A phenylalanine on one of the target's helices, flanked by an aspartate and a tryptophan, is the landmark of this site. The target is a relaxase/mobilisation nuclease domain-containing protein from Ruminococcus, possibly just one domain of it.

Target: MEILKVIHHTQGGEKYRYTAPRYALDERKVMWQCFGVQLFDPIAIYQQMRIVSDFWGNTGKNTIFHFVISFSKEKVKDAFTAMRFTKEIFDYLLRYHQIVISIHKEDQGGSLYHAHVIMSTTNYLDGDLFEDKDENFFIIAQRIANATRSSCLLEILYSVGKTMQDTDKNQDENMNKKEGFKRIFSPQWE

Starting binder, with three helices: SDEELRARFREILARLLRVGDPAFLEVFLEAQEEAYKKEGGDSPKAKYLRFFLEEAQIFIRENFR

Co-folded model of the target and the binder:
């Protein structure tokens, strides 16, 4: 089973925008490719994406997405295969969005290779946004299942604010937010 | 003002060249040229794109021959 995690913060901020590229491009990376951005400095990735978003007037809270694909050991046995699958899965976006793909090698039980995908929300051709809608993530999960000929578990993860640290009833006042979401997608090829 | 907008575009172009992928600068300029052709007329968006493309022409001559 393949796993897609959508790392989604309910609170925007500059820290998240720096952290996601830095994490994706840390010492665990064994293969990487950039589309519409130049790599050598993770800080410059966010800066380059922001320039385009600024041009289109899209400097709102959701300027980047972070996807993680955990490939099963049965389907992906090397970094090249992980990269090839990831490029196939994201092909419909690669021509319109600034994207970084970073392949990590780390044994996590049923998975050895993980693809980190950092994507600008802005379509650089027309300024349209990749919207924060579950249906858009369903498309990616279905493409994973089809490309790998394996079931894909979609997990949409929402951050929880620090206001949950209070021991009283403040949680009801602060947590009017979406909870985590899970769904399994099967290959459509028969 | 118009001059402030043109100054902002010069800064954007310099940032795209300085911290960006030079090949992407070419792709991005082509995309905005197509957007301008599609927009047509004298709308605020058409003016925005025209000013950007005019500054880009000057920028290209100054930085690439």
């Amino acid at each position: 089973m393949e796993i897609l995690k959508v790392i989604h913060h309910t609170q925007g901020g500059e820290k998240y925008r720096y952290t996601a590229p830095r994490y994706a491009l840390d010492e665990r990376k064994v293969m990487w490719q950039c589309f519409g951005v130049q790599l050598f400095d993770p800080i410059a990735i966010y800066q380059q994406m922001r320039i385009v978003s600024d041009f289109w007037g899209n400097t709102g809270k959701n300027t980047i997405f972070h996807f993680v694909i955990s490939f099963s050991k049965e389907k992906v046995k090397d970094a090249f295969t992980a990269m090839r699958f990831t490029k196939e899965i994201f092909d419909y976006l690669l021509r319109y969005h600034q994207i970084v793909i970073s392949i990590h090698k780390e044994d996590q039980g049923g998975s050895l290779y993980h693809a980190h995908v950092i994507m600008s929300t802005t379509n650089y051709l027309d300024g349209d946004l990749f919207e924060d809608k579950d249906e858009n993530f369903f498309i990616i999960a279905q493409r994973i299942a089809n490309a790998t000929r394996s079931s894909c578990l979609l997990e949409i993860l929402y951050s929880v604010g620090k206001t949950m640290q209070d021991t009283d009833k403040n949680q009801d006042e602060n947590m009017n937010k979406k909870e985590g979401f899970k769904r399994i997608f099967s290959p459509q090829w028969e | 003002s118009d001059e402030e907008l043109r100054a902002r575009f010069r800064e954007i172009l310099a940032r795209l060249l300085r911290v960006g992928d030079p090949a992407f600068l070419e792709v991005f300029l082509e995309a905005q040229e197509e957007a301008y052709k599609k927009e047509g007329g004298d709308s605020p968006k058409a003016k925005y794109l025209r000013f950007f493309l005019e500054e880009a022409q000057i920028f290209i001559r100054e930085n690439f021959r």

All structures and binding changes here are computed, and none is an experimental observation. Each variant is built on and compared with the reference, the best design so far. Edited residues always belong to the binder.

What follows from alanine in place of Val19, leucine in place of Phe28 and glutamate in place of Gln32?

Prediction: binding is much weaker, with no reliable pose. Val19 only grazes the target, but Phe28 rests on target Phe55 and Tyr124, and Gln32 hydrogen-bonds to that tyrosine's backbone. Leucine offers less surface, and glutamate cannot donate a hydrogen bond, so either could contribute.

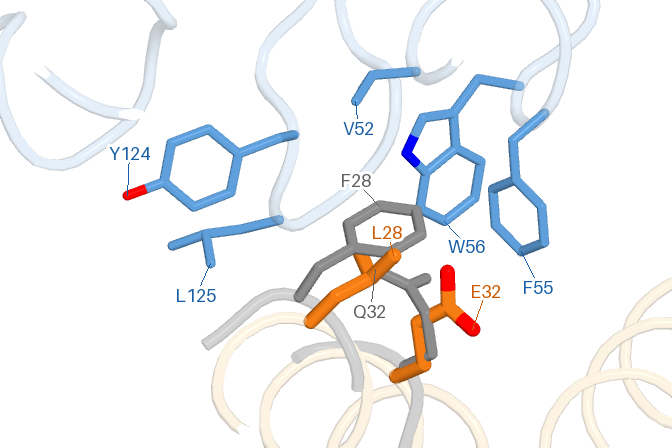
Leu28 and Glu32 laid onto the reference pose near target Phe55 and Tyr124, with old side chains gray, new ones orange and target residues blue. Each close-up shows one of several predicted models, with close polar atoms joined by dashes; the description keeps to bonds found in a majority of the models.

How about tyrosine in place of Phe9 and glutamate in place of Gln32?

Prediction: the pair underperforms in silico, and its placement is uncertain. Phe9 lies against target Phe55, where an added hydroxyl may fit poorly. Glutamate again removes the donor facing the target's Tyr124 backbone.

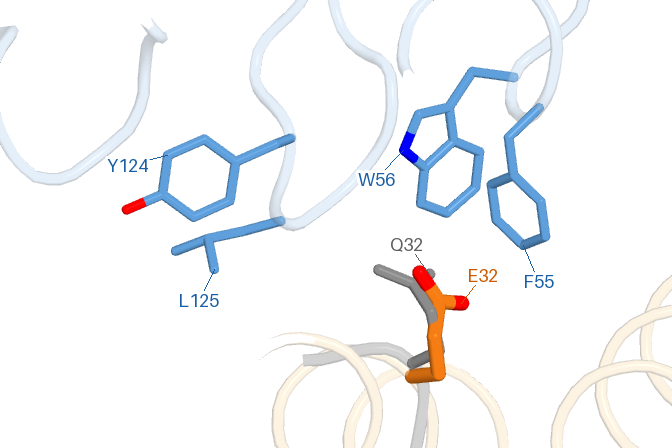
Glu32 overlaid on the reference pose near target Trp56 and Tyr124.

What about aspartate in place of Glu11, glutamine in place of Arg15 and isoleucine in place of Lys47?

Prediction: the set is helpful and becomes the reference. Gln15 keeps the arginine's packing on target Ile51 but gives up its salt bridge to Asp54. Positions 11 and 47 make no lasting target contact before or after, so the contacts leave the gain unexplained.

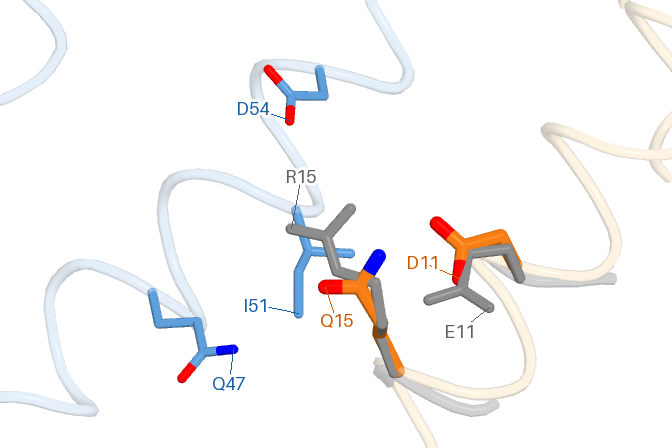
Gln15 and Asp11 with target Ile51 and Asp54.

What do alanine in place of Val19 and methionine in place of Leu49 do?

Prediction: they are expected to reduce affinity sharply, leaving no dependable pose. Val19 brushes target Phe40, Gln48 and Ile51, while Leu49 brushes Phe55 and Trp56. Even such light contacts may help seat the binder.

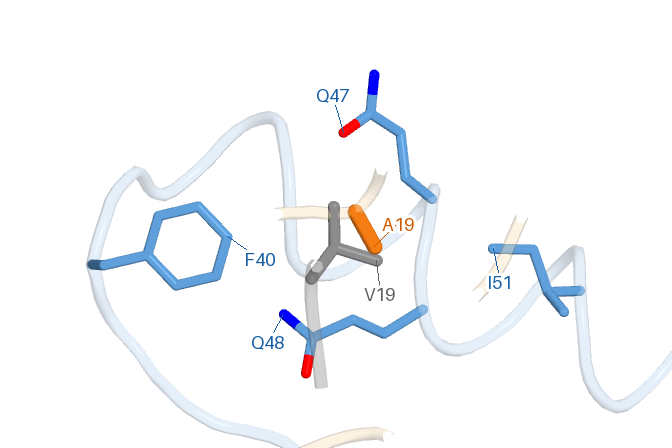
Ala19 with target Phe40, Gln48 and Ile51.

How does the binder fare with proline in place of Lys45 and phenylalanine in place of Leu49?

Prediction: the edits are very damaging, and the pose is unresolved. Both original residues sit at the edge of target Trp56. Proline could distort the binder's third helix, and a rigid ring might crowd that edge.

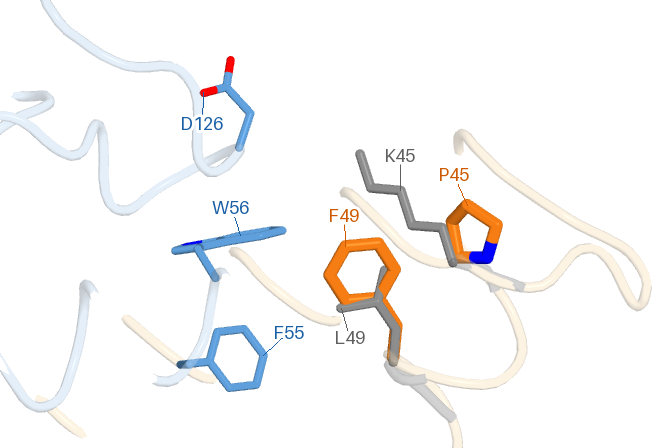
Pro45 and Phe49 overlaid on the reference pose near target Trp56 and Asp126.

What comes of leucine in place of Val19 and lysine in place of Tyr48?

Prediction: binding is weaker. Leu19 still touches the target only lightly, and Lys48 keeps the tyrosine's packing and backbone hydrogen bond with target Phe55. The contacts show no clear cause, though a flexible lysine may cover that ring less well.

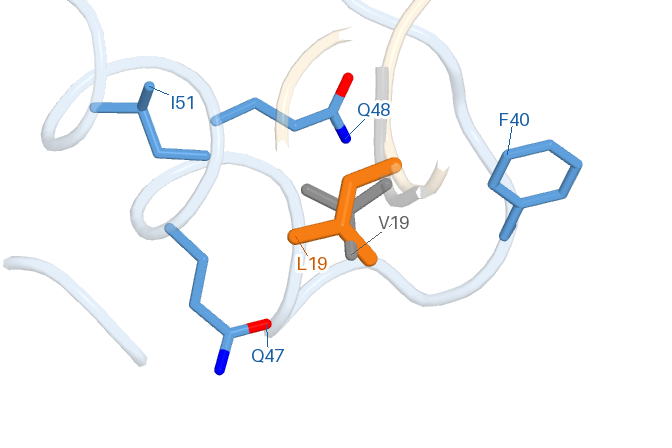
Leu19 with target Phe40, Gln48 and Ile51.

And phenylalanine in place of Arg8, with valine in place of Phe9?

Prediction: this is highly harmful, and no trustworthy pose emerges. Arg8 hydrogen-bonds to the backbone of target Asp54, which a phenyl ring cannot do. Valine probably also falls short of target Phe55.

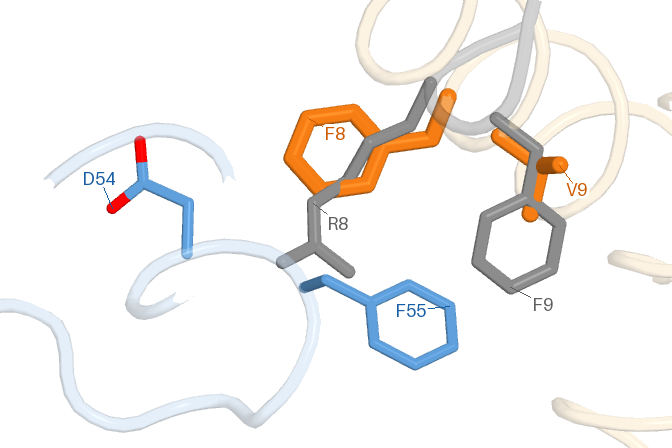
Phe8 and Val9 overlaid on the reference pose near target Asp54 and Phe55.

What is the effect of alanine in place of Phe24 and valine in place of Phe52?

Prediction: the variant underperforms badly in silico, without a settled pose. Phe24 covers target Gly36, Val52, Gln98 and Tyr124, and the binder's Phe52 meets target Phe55. Shrinking both rings likely leaves gaps in both patches.

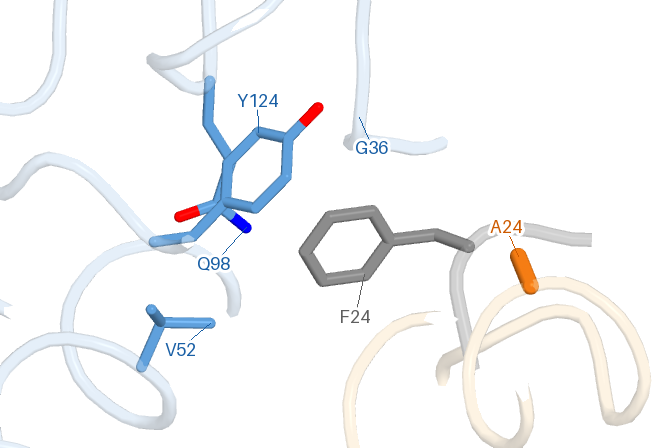
Ala24 overlaid on the reference pose near target Val52, Gln98 and Tyr124.

How do glutamine in place of Arg8 and lysine in place of Leu16 compare?

Prediction: binding is far weaker and the pose doubtful. Glutamine may not reproduce the arginine's bond to the target's Asp54 backbone. Lysine brings a charge to where Leu16 meets the nonpolar target Ile51, a likely mismatch.

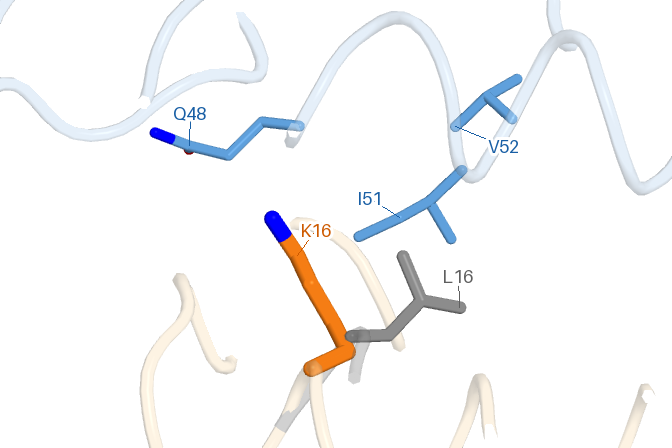
Lys16 overlaid on the reference pose near target Ile51 and Val52.

What happens with methionine in place of Ile12 and asparagine in place of Asp21?

Prediction: the pair is harmful, with no reliable placement. Ile12 presses on target Phe55, and the loop residue Asp21 skims target Gln38 and Gln48. Methionine's flexibility or an altered loop could be responsible.

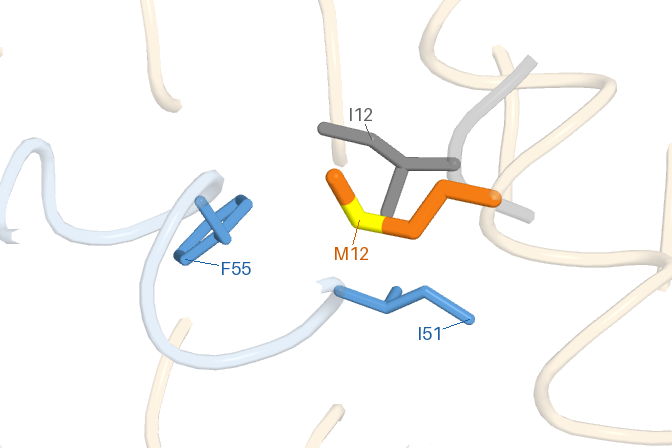
Met12 with target Ile51 and Phe55.

What of tyrosine in place of Gly20 and tyrosine in place of Phe24?

Prediction: they are expected to reduce affinity greatly, and the pose is undetermined. Gly20, close to target Gln38 and Gln48, may let its loop turn as larger residues cannot. Tyr24 might also bury a hydroxyl in the patch around target Val52.

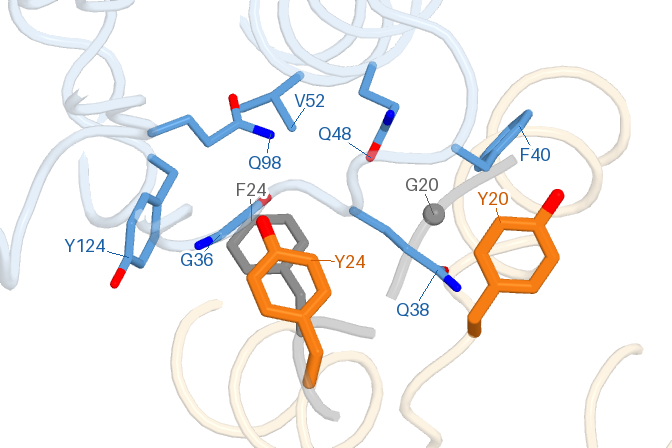
Tyr20 and Tyr24 overlaid on the reference pose near target Gln38, Gln48 and Val52.

What results from leucine in place of Val19 and tryptophan in place of Val27?

Prediction: the variant strongly outperforms in silico and becomes the reference. Both valines only graze the target. Leu19 now packs against target Gln47 and Ile51 and bonds through its backbone to Gln48. Trp27 spreads over target Gly36, Gln98 and Tyr124, while binder Phe24 shifts toward target Gln48 and Ile51. The broad indole plausibly fills space that valine leaves open. Leu19 also appears in the weaker Lys48 variant, so its value seems to depend on accompanying edits.

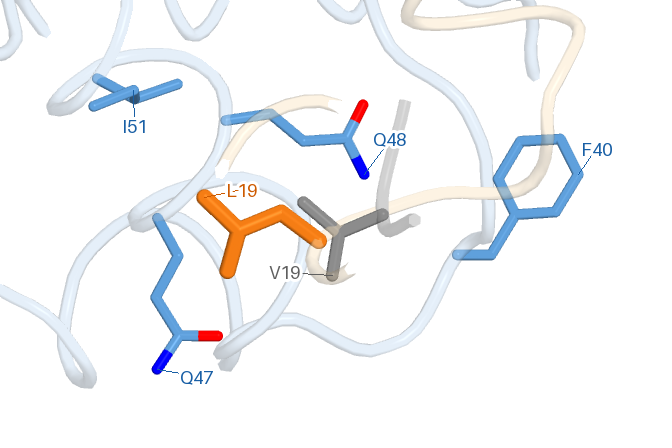
Leu19 with target Gln47, Gln48 and Ile51.

How about threonine in place of Ala23 and tyrosine in place of Phe28?

Prediction: they are severely damaging. Thr23 sits more firmly on target Gln38. Tyr28 gains a hydrogen bond to the target's Ile51 backbone but loses the phenylalanine's contact with Phe55. The new bond may be poor compensation for that aromatic packing.

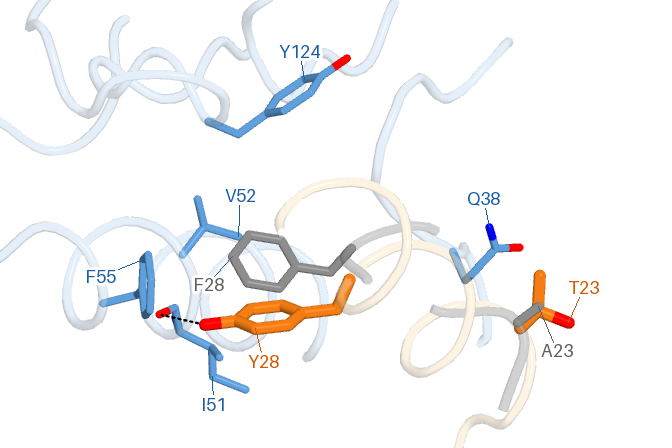
Thr23 and Tyr28 with target Gln38, Ile51 and Phe55.

What follows from alanine in place of Ile12, glycine in place of Leu16 and methionine in place of Phe28?

Prediction: binding is much weaker. Firm packing around target Ile51, Val52 and Phe55 fades to glancing contact at the edited positions, and binder Arg8 loses its hydrogen bond. The hydrophobic center is probably underfilled, and glycine may loosen the first helix.

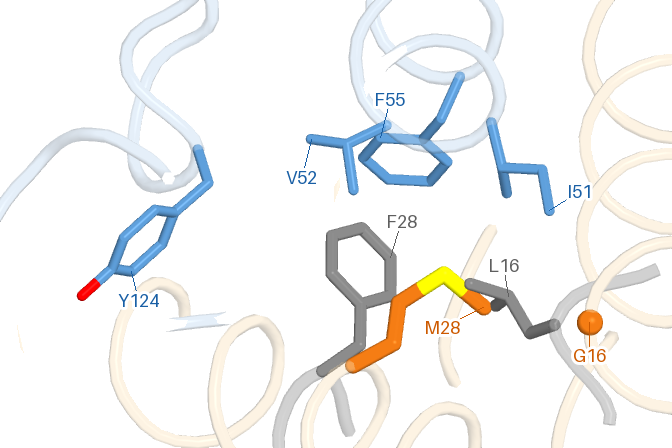
Gly16 and Met28 with target Ile51, Val52 and Phe55.

What do histidine in place of Arg8 and arginine in place of Gln32 bring?

Prediction: the pair is advantageous and becomes the reference. His8 keeps the bond to the target's Asp54 backbone and adds one to that of Phe55. Arg32, like glutamine, packs on target Phe55 and bonds to the Tyr124 backbone. Binder Leu19 trades target Ile51 for Phe40 and Gln48 packing. Extra backbone bonding may help, though neither edit is tested alone.

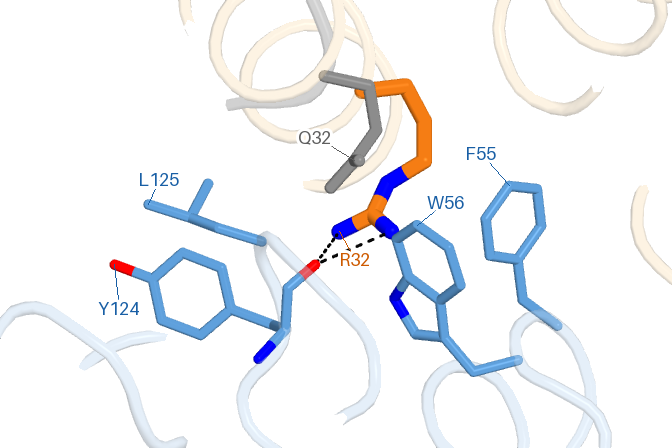
Arg32 with target Phe55 and Tyr124.

What about proline in place of Phe24, leucine in place of Ala35 and valine in place of Phe52?

Prediction: the set is very harmful, with no credible pose. It removes the rings lying on target Gln48 and Phe55. Proline may also strain the second helix, and leucine may crowd target Leu125, where alanine already fits.

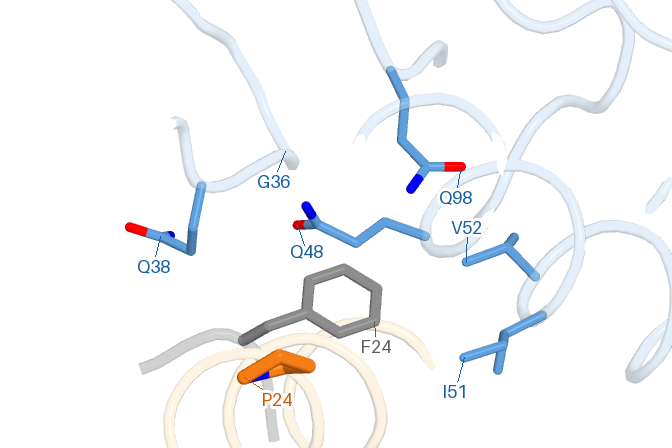
Pro24 overlaid on the reference pose near target Gln48 and Ile51.

The best design overall carries His8, Asp11, Gln15, Leu19, Trp27, Arg32 and Ile47. Its interface is modelled with confidence, and its predicted binding is far stronger than the starting binder's.

Final binder: SDEELRAHFRDILAQLLRLGDPAFLEWFLEAREEAYKKEGGDSPKAIYLRFFLEEAQIFIRENFR

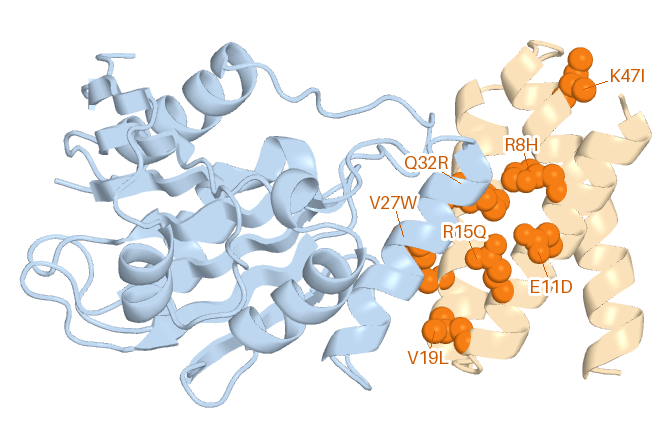
The final complex, with the target pale blue, the binder pale orange and side chains that differ from the start as orange spheres.

The predictions favor a hydrophobic enclosure of target Phe55 and Ile51, built from binder Phe9, Ile12, Leu16, Phe28, Tyr48, Leu49 and Phe52. Alongside it, they favor a large aromatic at binder position 27 against target Gln98 and Tyr124, with Leu19 and Phe24 near target Gln48. They also favor side chains at binder positions 8 and 32 that can donate hydrogen bonds to the target's backbone, while the salt bridge from position 15 appears dispensable.

Since the edits come in groups, the cautions are inferences. The predictions argue against shrinking the enclosing side chains, adding hydroxyls or charges among them, placing glutamate at binder position 32, putting bulk at Gly20, and introducing proline into the helices.